A tryptophan stands out at this site, set in a helix among acidic and aliphatic residues, with loops close by. The target is a Streptomyces protein bearing an HNH endonuclease signature motif, possibly just one domain of it, and the binder is a nanobody. Nothing here is measured: structures and binding effects alike are computed predictions.

Target: MILARRARKRVEIGISLREDLWALGQPQPRCYLCGFLFGPQARDKFLRESTARPPVSKLVDFTRPRGQLPAQLCIEVDHVIPVAEGGQTIIDNLRLACGWCNSTKNRYTNIYDATPWSGGIFQHPALGPVTRPQPLWVLRTVATRRRCEHPDGCSSKIEDSELFAGPRNPKGALTPVNLAVYCETHDPWHLDRWIGPKRLAASSTA

Starting nanobody: EVQLVESGGGVVQPGGSLRLSCVASRIKKKKTPLAWYRQTPGNQRDWLATIGRTGVTGYADSVKGRFTVSRDNAKNTVYLQMNSLRPEDTALYYCRDFNRDYWGQGTLVTVSS

The two are predicted to dock like this:
Amino acid sequence: MILARRARKRVEIGISLREDLWALGQPQPRCYLCGFLFGPQARDKFLRESTARPPVSKLVDFTRPRGQLPAQLCIEVDHVIPVAEGGQTIIDNLRLACGWCNSTKNRYTNIYDATPWSGGIFQHPALGPVTRPQPLWVLRTVATRRRCEHPDGCSSKIEDSELFAGPRNPKGALTPVNLAVYCETHDPWHLDRWIGPKRLAASSTA
Amino acid sequence: EVQLVESGGGVVQPGGSLRLSCVASRIKKKKTPLAWYRQTPGNQRDWLATIGRTGVTGYADSVKGRFTVSRDNAKNTVYLQMNSLRPEDTALYYCRDFNRDYWGQGTLVTVSS
């Protein structure tokens, strides 16, 4: 049974609350779902000092292509306990999320939206043909594990680092069983993770 | 341009108390969110406490229960009350306008016998 959800008017997040969320996002404001460090243009837009969005990125993570659209680089306010589940619009229940994570989370909030991802085959210059992982798998893996899982040990965590989903087995499919979480230093793909957005779009064949 | 001036640092014995002040000038809006940081030589600045525009406060685990941040809006001044001081609290203390990334010059706190 699909529950018909009544659309609730979203509560306006006023400037004072935005300023407090930014200031309380210590030691540096990051996306609470992936650790992405927000830039000054995103800050200025969020704090209503500017209307300009961050420009599109020259390079994007091919598994999480934040920066193909300016909105993906913007700051969104997210309820830890959703409003639909009785969550209040108070500081303790609010977090900052990047637009990519926020959009991905919202797209997959209904359990009946389990339509298979068809992101196409990407012809990666170093890795060869790759079926990109479903965005929800990337989001959930990083957001739930919250720390670098390098086997030699690592203290990097979501509060102080951007974290990345990558393969446990480099030859395995990018499914949840083969995904682990890495900081930038321990990312098994290193520079190969970062692809021009046009190359990513041009390589889609599905 | 926002200017931030810290004061109130000094020498104090372990277990003692000290109150630091941060005076903000040239601000566009009163109640600007401000944060306290500290730095020891050779290390990065560590966040300690924040007071927001609405009066909401946040503290690092290392100082929770010992340090209290407060504001006097009439004076555009934020205070850091430091109690039960320990030798490891010895540092240069800064205030920061985190929303605009401005720093003060710092005030030195030394905790020693």

Numbering runs sequentially along each chain, without an antibody scheme. The tryptophan is the target's Trp22. At the start, the binder's CDR1 lies against target Glu19 and Ala23, CDR2 covers Asp20 and Leu24, and CDR3 reaches Trp22, Leu47 and Glu49. Framework residues Tyr37 and Trp47 meet the target's Gln26.

## Round 1: position 99

With N99R in CDR3, predicted affinity increases. Asn99 rests against the target's Leu47; arginine keeps that contact and forms salt bridges to Glu19 and Glu49, while binder Arg96 gains a hydrogen bond to the backbone of target Pro27. A long, positive side chain plausibly suits these carboxylates in this pose. The variant becomes the current lead.

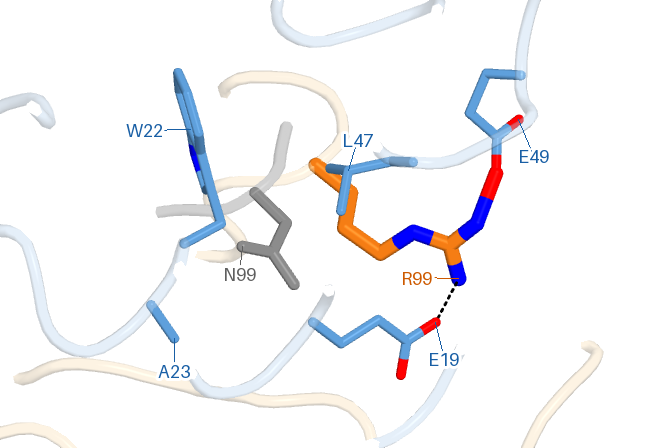
N99R near target Glu19, Trp22, Ala23, Leu47 and Glu49, with the old side chain gray, the new one orange and target residues blue. Only one of the repeated predictions is pictured each time, with dashes for its possible hydrogen bonds; the text counts only contacts that most of the models share.

## Round 2: position 52

G52A, in CDR2, is predicted to be beneficial. Glycine only grazes the target's Asp20, whereas alanine nestles against Asp20 and Leu24, probably filling a small gap. Nearby, binder Arg53 switches its salt bridge from Glu19 to Asp20 and Val56 reaches target Ile91, though Tyr37 and Thr54 give up backbone-mediated hydrogen bonds. The swap is kept.

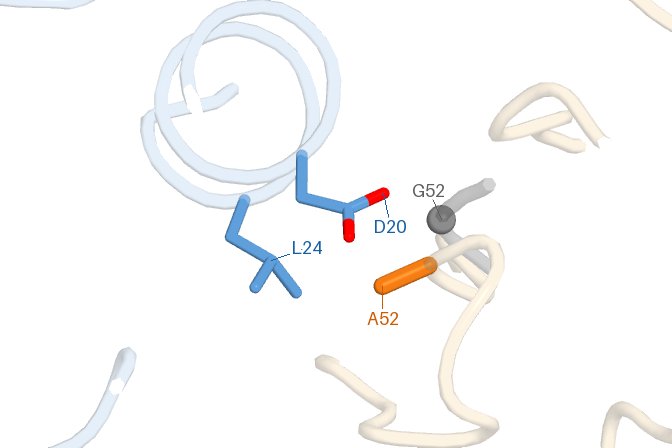
G52A beside target Asp20 and Leu24.

## Round 3: positions 53 and 99

R53S/R99S makes the modelled interaction stronger. Ser53 gives up arginine's contact with target Ser16 and its salt bridge to Asp20, but keeps the backbone hydrogen bond to Asp20 and adds one through its hydroxyl. Arg99 by now merely leans on Glu19, so serine may sacrifice little there. Neither swap can be credited alone, and both enter the lead.

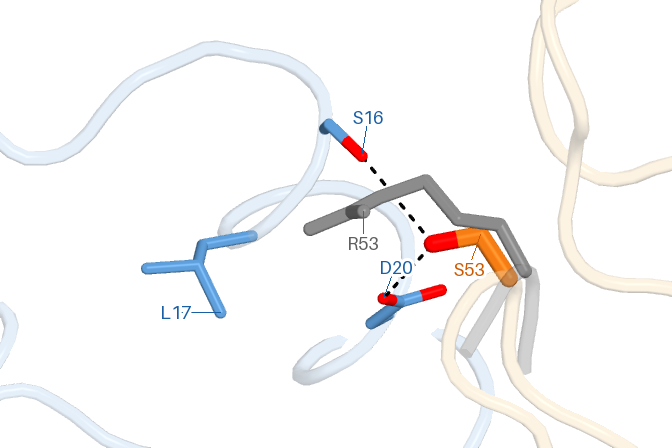
R53S with target Ser16, Leu17 and Asp20.

## Round 4: position 100

R100Y, in CDR3, is predicted to be neutral. Arg100 only brushes the target's Glu49, and tyrosine finds no lasting partner, so little seems to be at stake. Binder Ser99 gains a hydrogen bond to Glu19, while Arg96 comes near the like charge of target Arg43. The lead is unchanged.

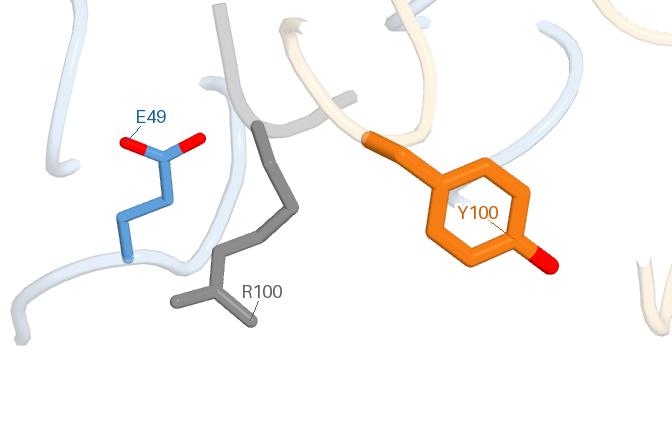
R100Y and target Glu49.

## Round 5: position 52

After A52N, the design is far less likely to bind, by the model. Alanine fits against target Asp20 and Leu24, but with asparagine no reliable pose emerges. My inference is that a space suited to a methyl group cannot take a larger, polar amide. Ala52 stays.

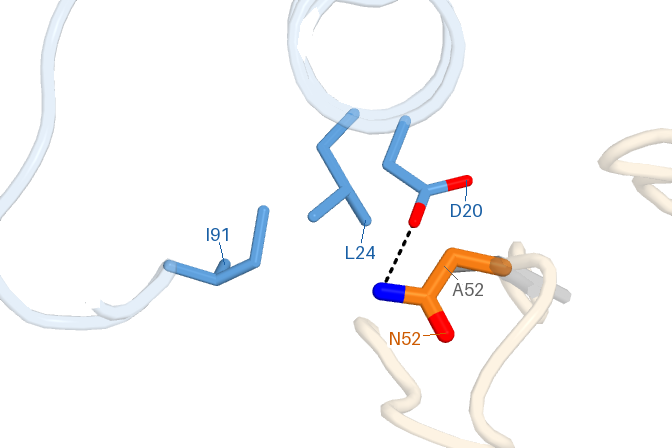
A52N among target Asp20, Leu24 and Ile91.

## Round 6: positions 98 and 99

F98V/S99G leaves computed binding about level. Valine retains the phenylalanine's contacts with target Trp22, Ala23 and Gln26 and adds a backbone hydrogen bond to Trp22. Gly99, like serine, hardly engages the target. Binder Arg100 gains salt bridges to Glu19 and Glu49, while Thr54 leaves Ile91. The ring appears dispensable in this combination, but the pair is not adopted.

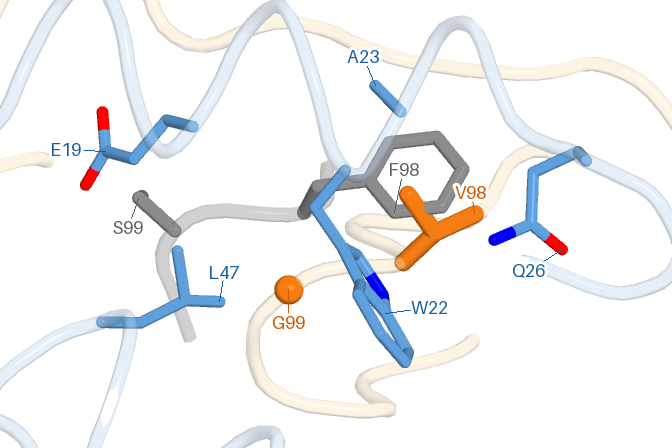
F98V/S99G with target Glu19, Trp22, Ala23, Gln26 and Leu47.

## Round 7: positions 50 and 58

With T50S/G58K in CDR2, computed binding goes up. Ser50 preserves threonine's contact and backbone-directed hydrogen bond with target Ala23, but lets go of Leu24. Where Gly58 scarcely reaches Leu24, lysine lies along it and hydrogen-bonds to the backbone of Leu24 and Gln26. Binder Arg100 also gains a backbone hydrogen bond to Glu49.

Carbonyls at the end of a helix are natural partners for a lysine's amino group, which could explain the gain, although the swaps are not tested separately. Both join the current lead.

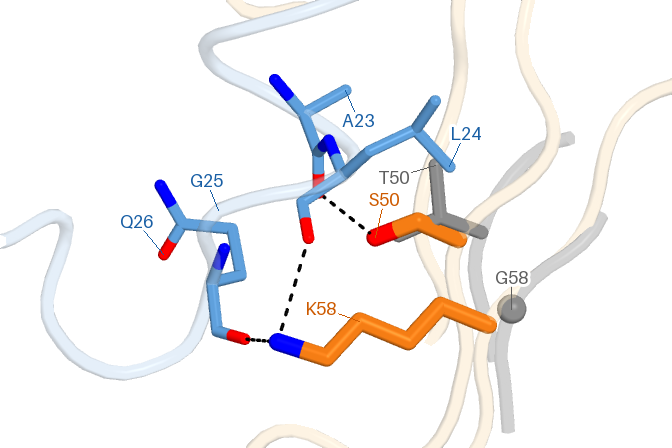
T50S/G58K beside target Ala23, Leu24, Gly25 and Gln26.

## Round 8: positions 33 and 98

P33V/F98W is predicted to be strongly deleterious. In the lead, Pro33 of CDR1 sits on target Glu19, Asp20 and Ala23, while Phe98 covers Trp22, Ala23 and Gln26 and makes a backbone hydrogen bond to Arg43. The variant cannot be placed with confidence. Either the branched valine or the larger indole might crowd the helix, and both are dropped.

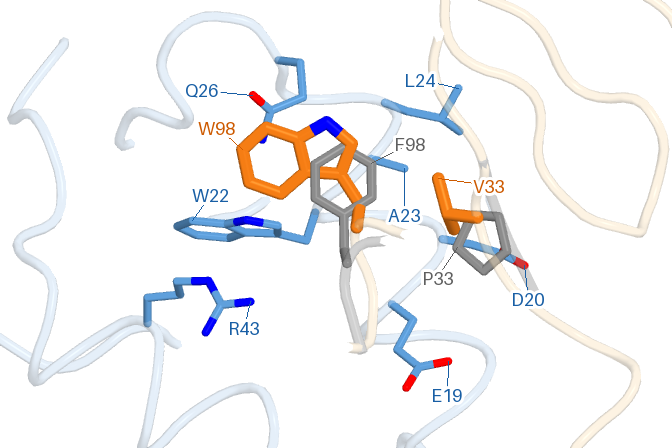
P33V/F98W laid onto the earlier design's pose, with target Glu19, Asp20, Trp22, Ala23, Leu24, Gln26 and Arg43.

## Round 9: position 53

S53N lowers predicted affinity. Asparagine keeps serine's hydrogen bonds to target Asp20, presses against that residue and adds a bond to Ser16. Binder Lys29 gains a salt bridge to Glu19, but Arg100 loses its backbone bond to Glu49. The richer local contacts do not explain the decline, and Ser53 remains.

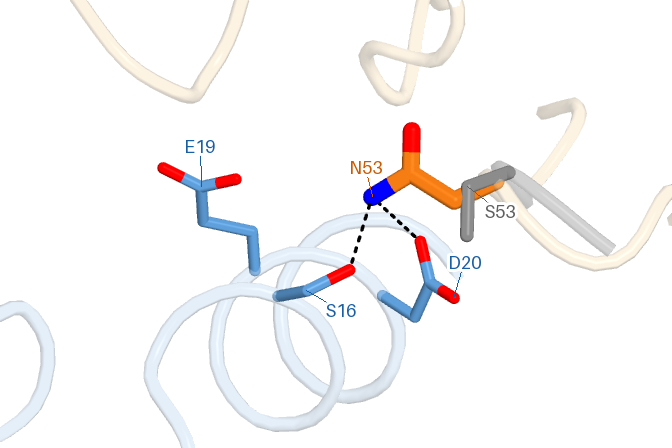
S53N near target Ser16, Glu19 and Asp20.

## Round 10: position 96

The modelled interaction gets weaker with R96L, at the base of CDR3. Arginine only skims the target's Gln26, and leucine makes no persistent contact. Yet binder Val56 loses Ile91 and Arg100 loses its bond to Glu49, suggesting that Arg96 helps indirectly, perhaps by supporting the loop. The lead keeps it.

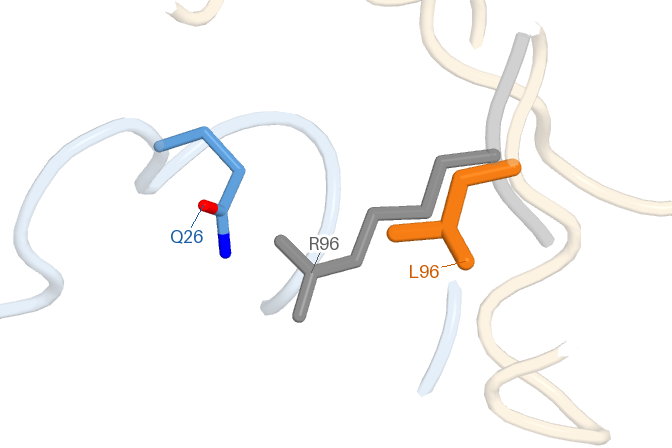
R96L and target Gln26.

## Round 11: positions 57 and 100

T57W/R100H produces no clear change in predicted affinity. Tryptophan, like threonine, makes only glancing contact with target Leu24, so its bulk seems unused. His100 keeps the backbone hydrogen bond to Glu49 and also rests against it, and binder Lys29 pairs with Glu19. Neither swap is carried forward.

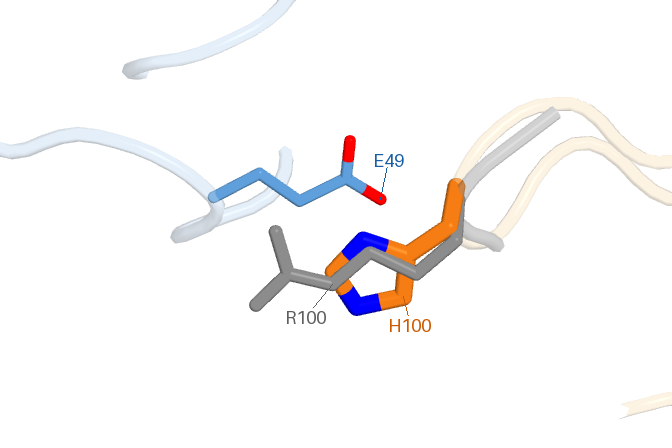
R100H beside target Glu49.

## Round 12: positions 53 and 101

S53H/D101Q makes the design less likely to bind, by the model. Histidine maintains the hydrogen bonds to target Asp20 and lies against Ser16 and Asp20; position 101 stays marginal as either residue. Binder Lys29 picks up Ser16 and Glu19, but CDR3 loses the backbone bonds from Phe98 to Arg43 and Arg100 to Glu49. A larger residue at 53 may shift the fit, though D101Q could equally be responsible. The lead stands.

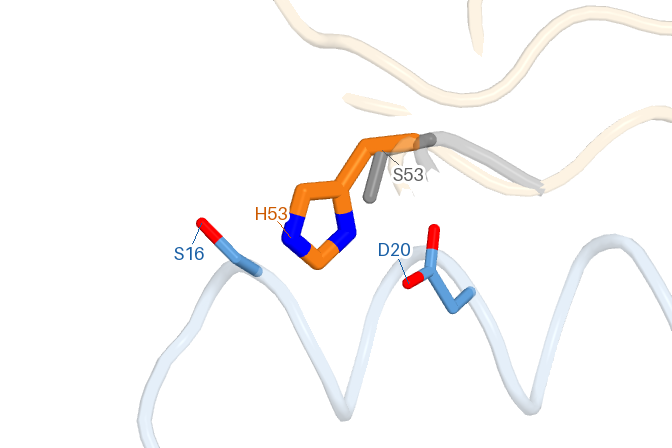
S53H with target Ser16 and Asp20.

## Round 13: positions 98 and 100

With F98Y/R100Y, computed binding falls sharply. Tyr98 still covers target Trp22, Ala23 and Gln26 and hydrogen-bonds to Gln26, but the backbone bond to Arg43 disappears. Tyr100 disengages from Glu49, while binder Lys29 pairs with Glu19. R100Y alone was neutral in an earlier lead, so I suspect the added hydroxyl at 98, without proof. The pair is discarded.

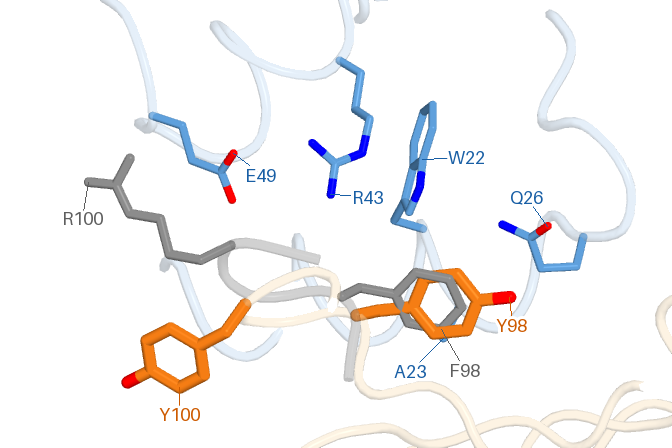
F98Y/R100Y among target Trp22, Ala23, Gln26, Arg43 and Glu49.

## Round 14: positions 32 and 98

T32L/F98G is predicted to be roughly neutral. Leu32 loses threonine's faint contact with target Glu19, and Gly98 keeps only a trace of the ring's contacts. Binder Ser99 now settles against Glu19 and Trp22, and Arg100 against Glu19, although Ser50 loosens from Ala23 and the bond to Glu49 goes. Neighbouring CDR3 residues apparently compensate for the missing ring. The lead does not change.

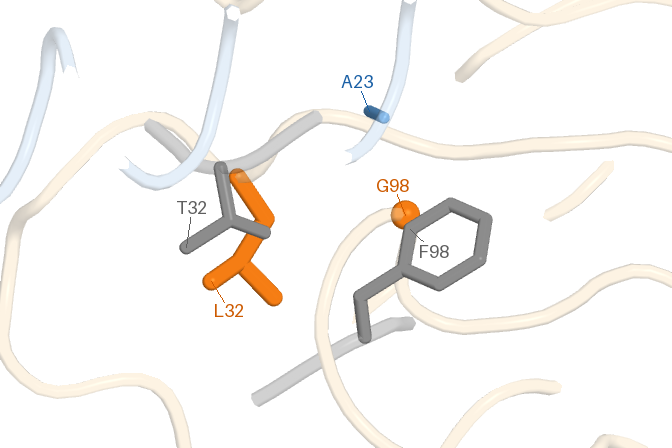
T32L/F98G near target Ala23, with the old binder laid onto the new pose.

## Round 15: positions 33 and 100

P33A/R100Y leaves the modelled interaction about as strong as before. Alanine has a much lighter hold than proline on target Glu19, Asp20 and Ala23. Tyr100 retains the bond to Glu49, which runs through the backbone and need not depend on arginine. A smaller residue at 33 seems tolerated, but neither swap is kept.

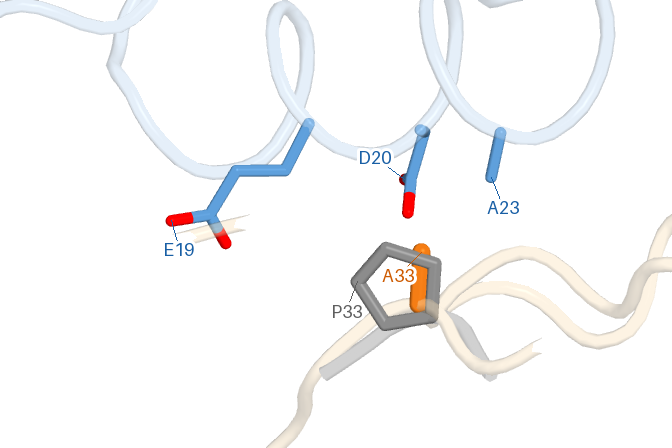
P33A facing target Glu19, Asp20 and Ala23.

## Round 16: position 33

For P33H, predicted affinity decreases steeply. Histidine contacts and hydrogen-bonds to target Glu19 but abandons Asp20 and Ala23, and the pose shifts. Binder Tyr37 loses its bond to Gln26 and Ser50 leaves Ala23 for Gln26, while Thr54 engages Asp20. The imidazole is probably too large for this spot, so Pro33 stays.

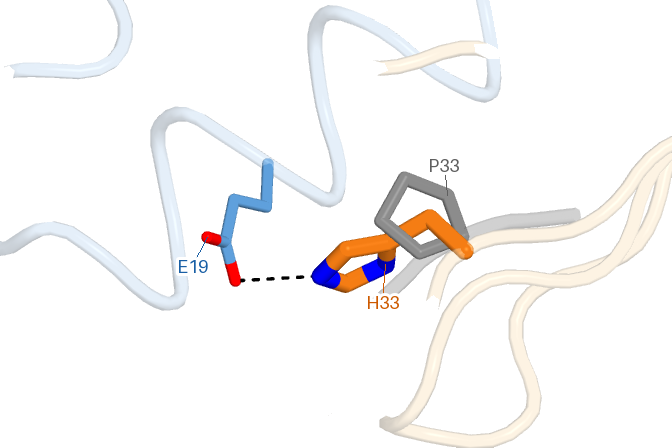
P33H and target Glu19, with the old binder laid onto the new pose.

## Round 17: positions 57 and 99

T57P/S99G is predicted to be deleterious. Both positions remain peripheral, 57 near target Leu24 and 99 near Glu19 and Glu49, but binder Val56 loses Ile91 and Arg100 loses its bond to Glu49. Proline's rigidity or glycine's flexibility may disturb the loops; the pairing cannot tell us which. Neither is adopted.

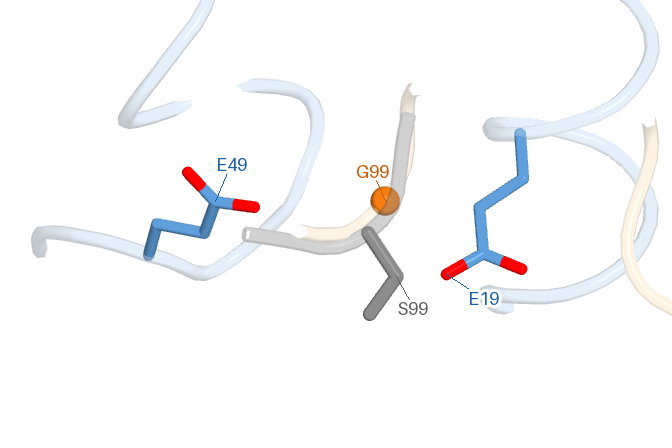
S99G near target Glu19 and Glu49.

## The resulting design and its site

The best design is the lead from round 7, carrying T50S/G52A/R53S/G58K/N99S. It is far more likely to bind than the starting nanobody, by the model, and its predicted interface is confident.

Final nanobody: EVQLVESGGGVVQPGGSLRLSCVASRIKKKKTPLAWYRQTPGNQRDWLASIASTGVTKYADSVKGRFTVSRDNAKNTVYLQMNSLRPEDTALYYCRDFSRDYWGQGTLVTVSS

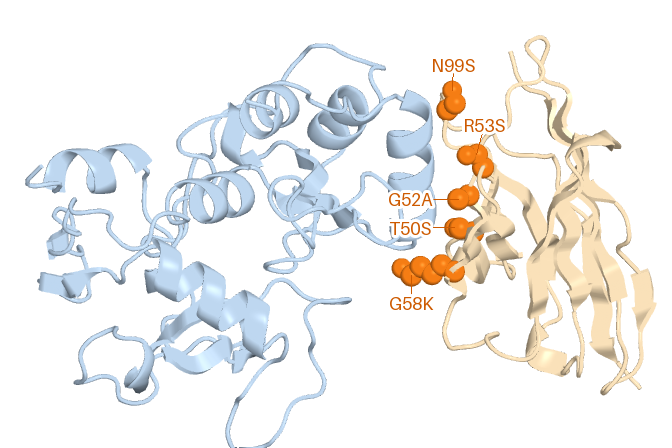
The whole final complex, target pale blue and binder pale orange, with side chains that differ from the start as orange spheres.

The predictions favor compact binder side chains against the target helix: proline or alanine at 33, alanine at 52 against Asp20 and Leu24, and serines at 50 and 53 bonding to the Ala23 backbone and Asp20. Longer residues suit the helix's end, where Lys58 reaches the backbone of Leu24 and Gln26, and framework Tyr37 and Trp47 hold Gln26. Binder Thr54 and Val56 cover target Ile91.

In CDR3, the predictions favor keeping Arg96 and accept phenylalanine or something smaller at 98, over the target's Trp22. Position 100 is permissive, and the salt bridges to this acidic surface prove dispensable in the model. They argue against enlarging 33, 52 or 53 and, less certainly because those swaps come in pairs, against tyrosine or tryptophan at 98.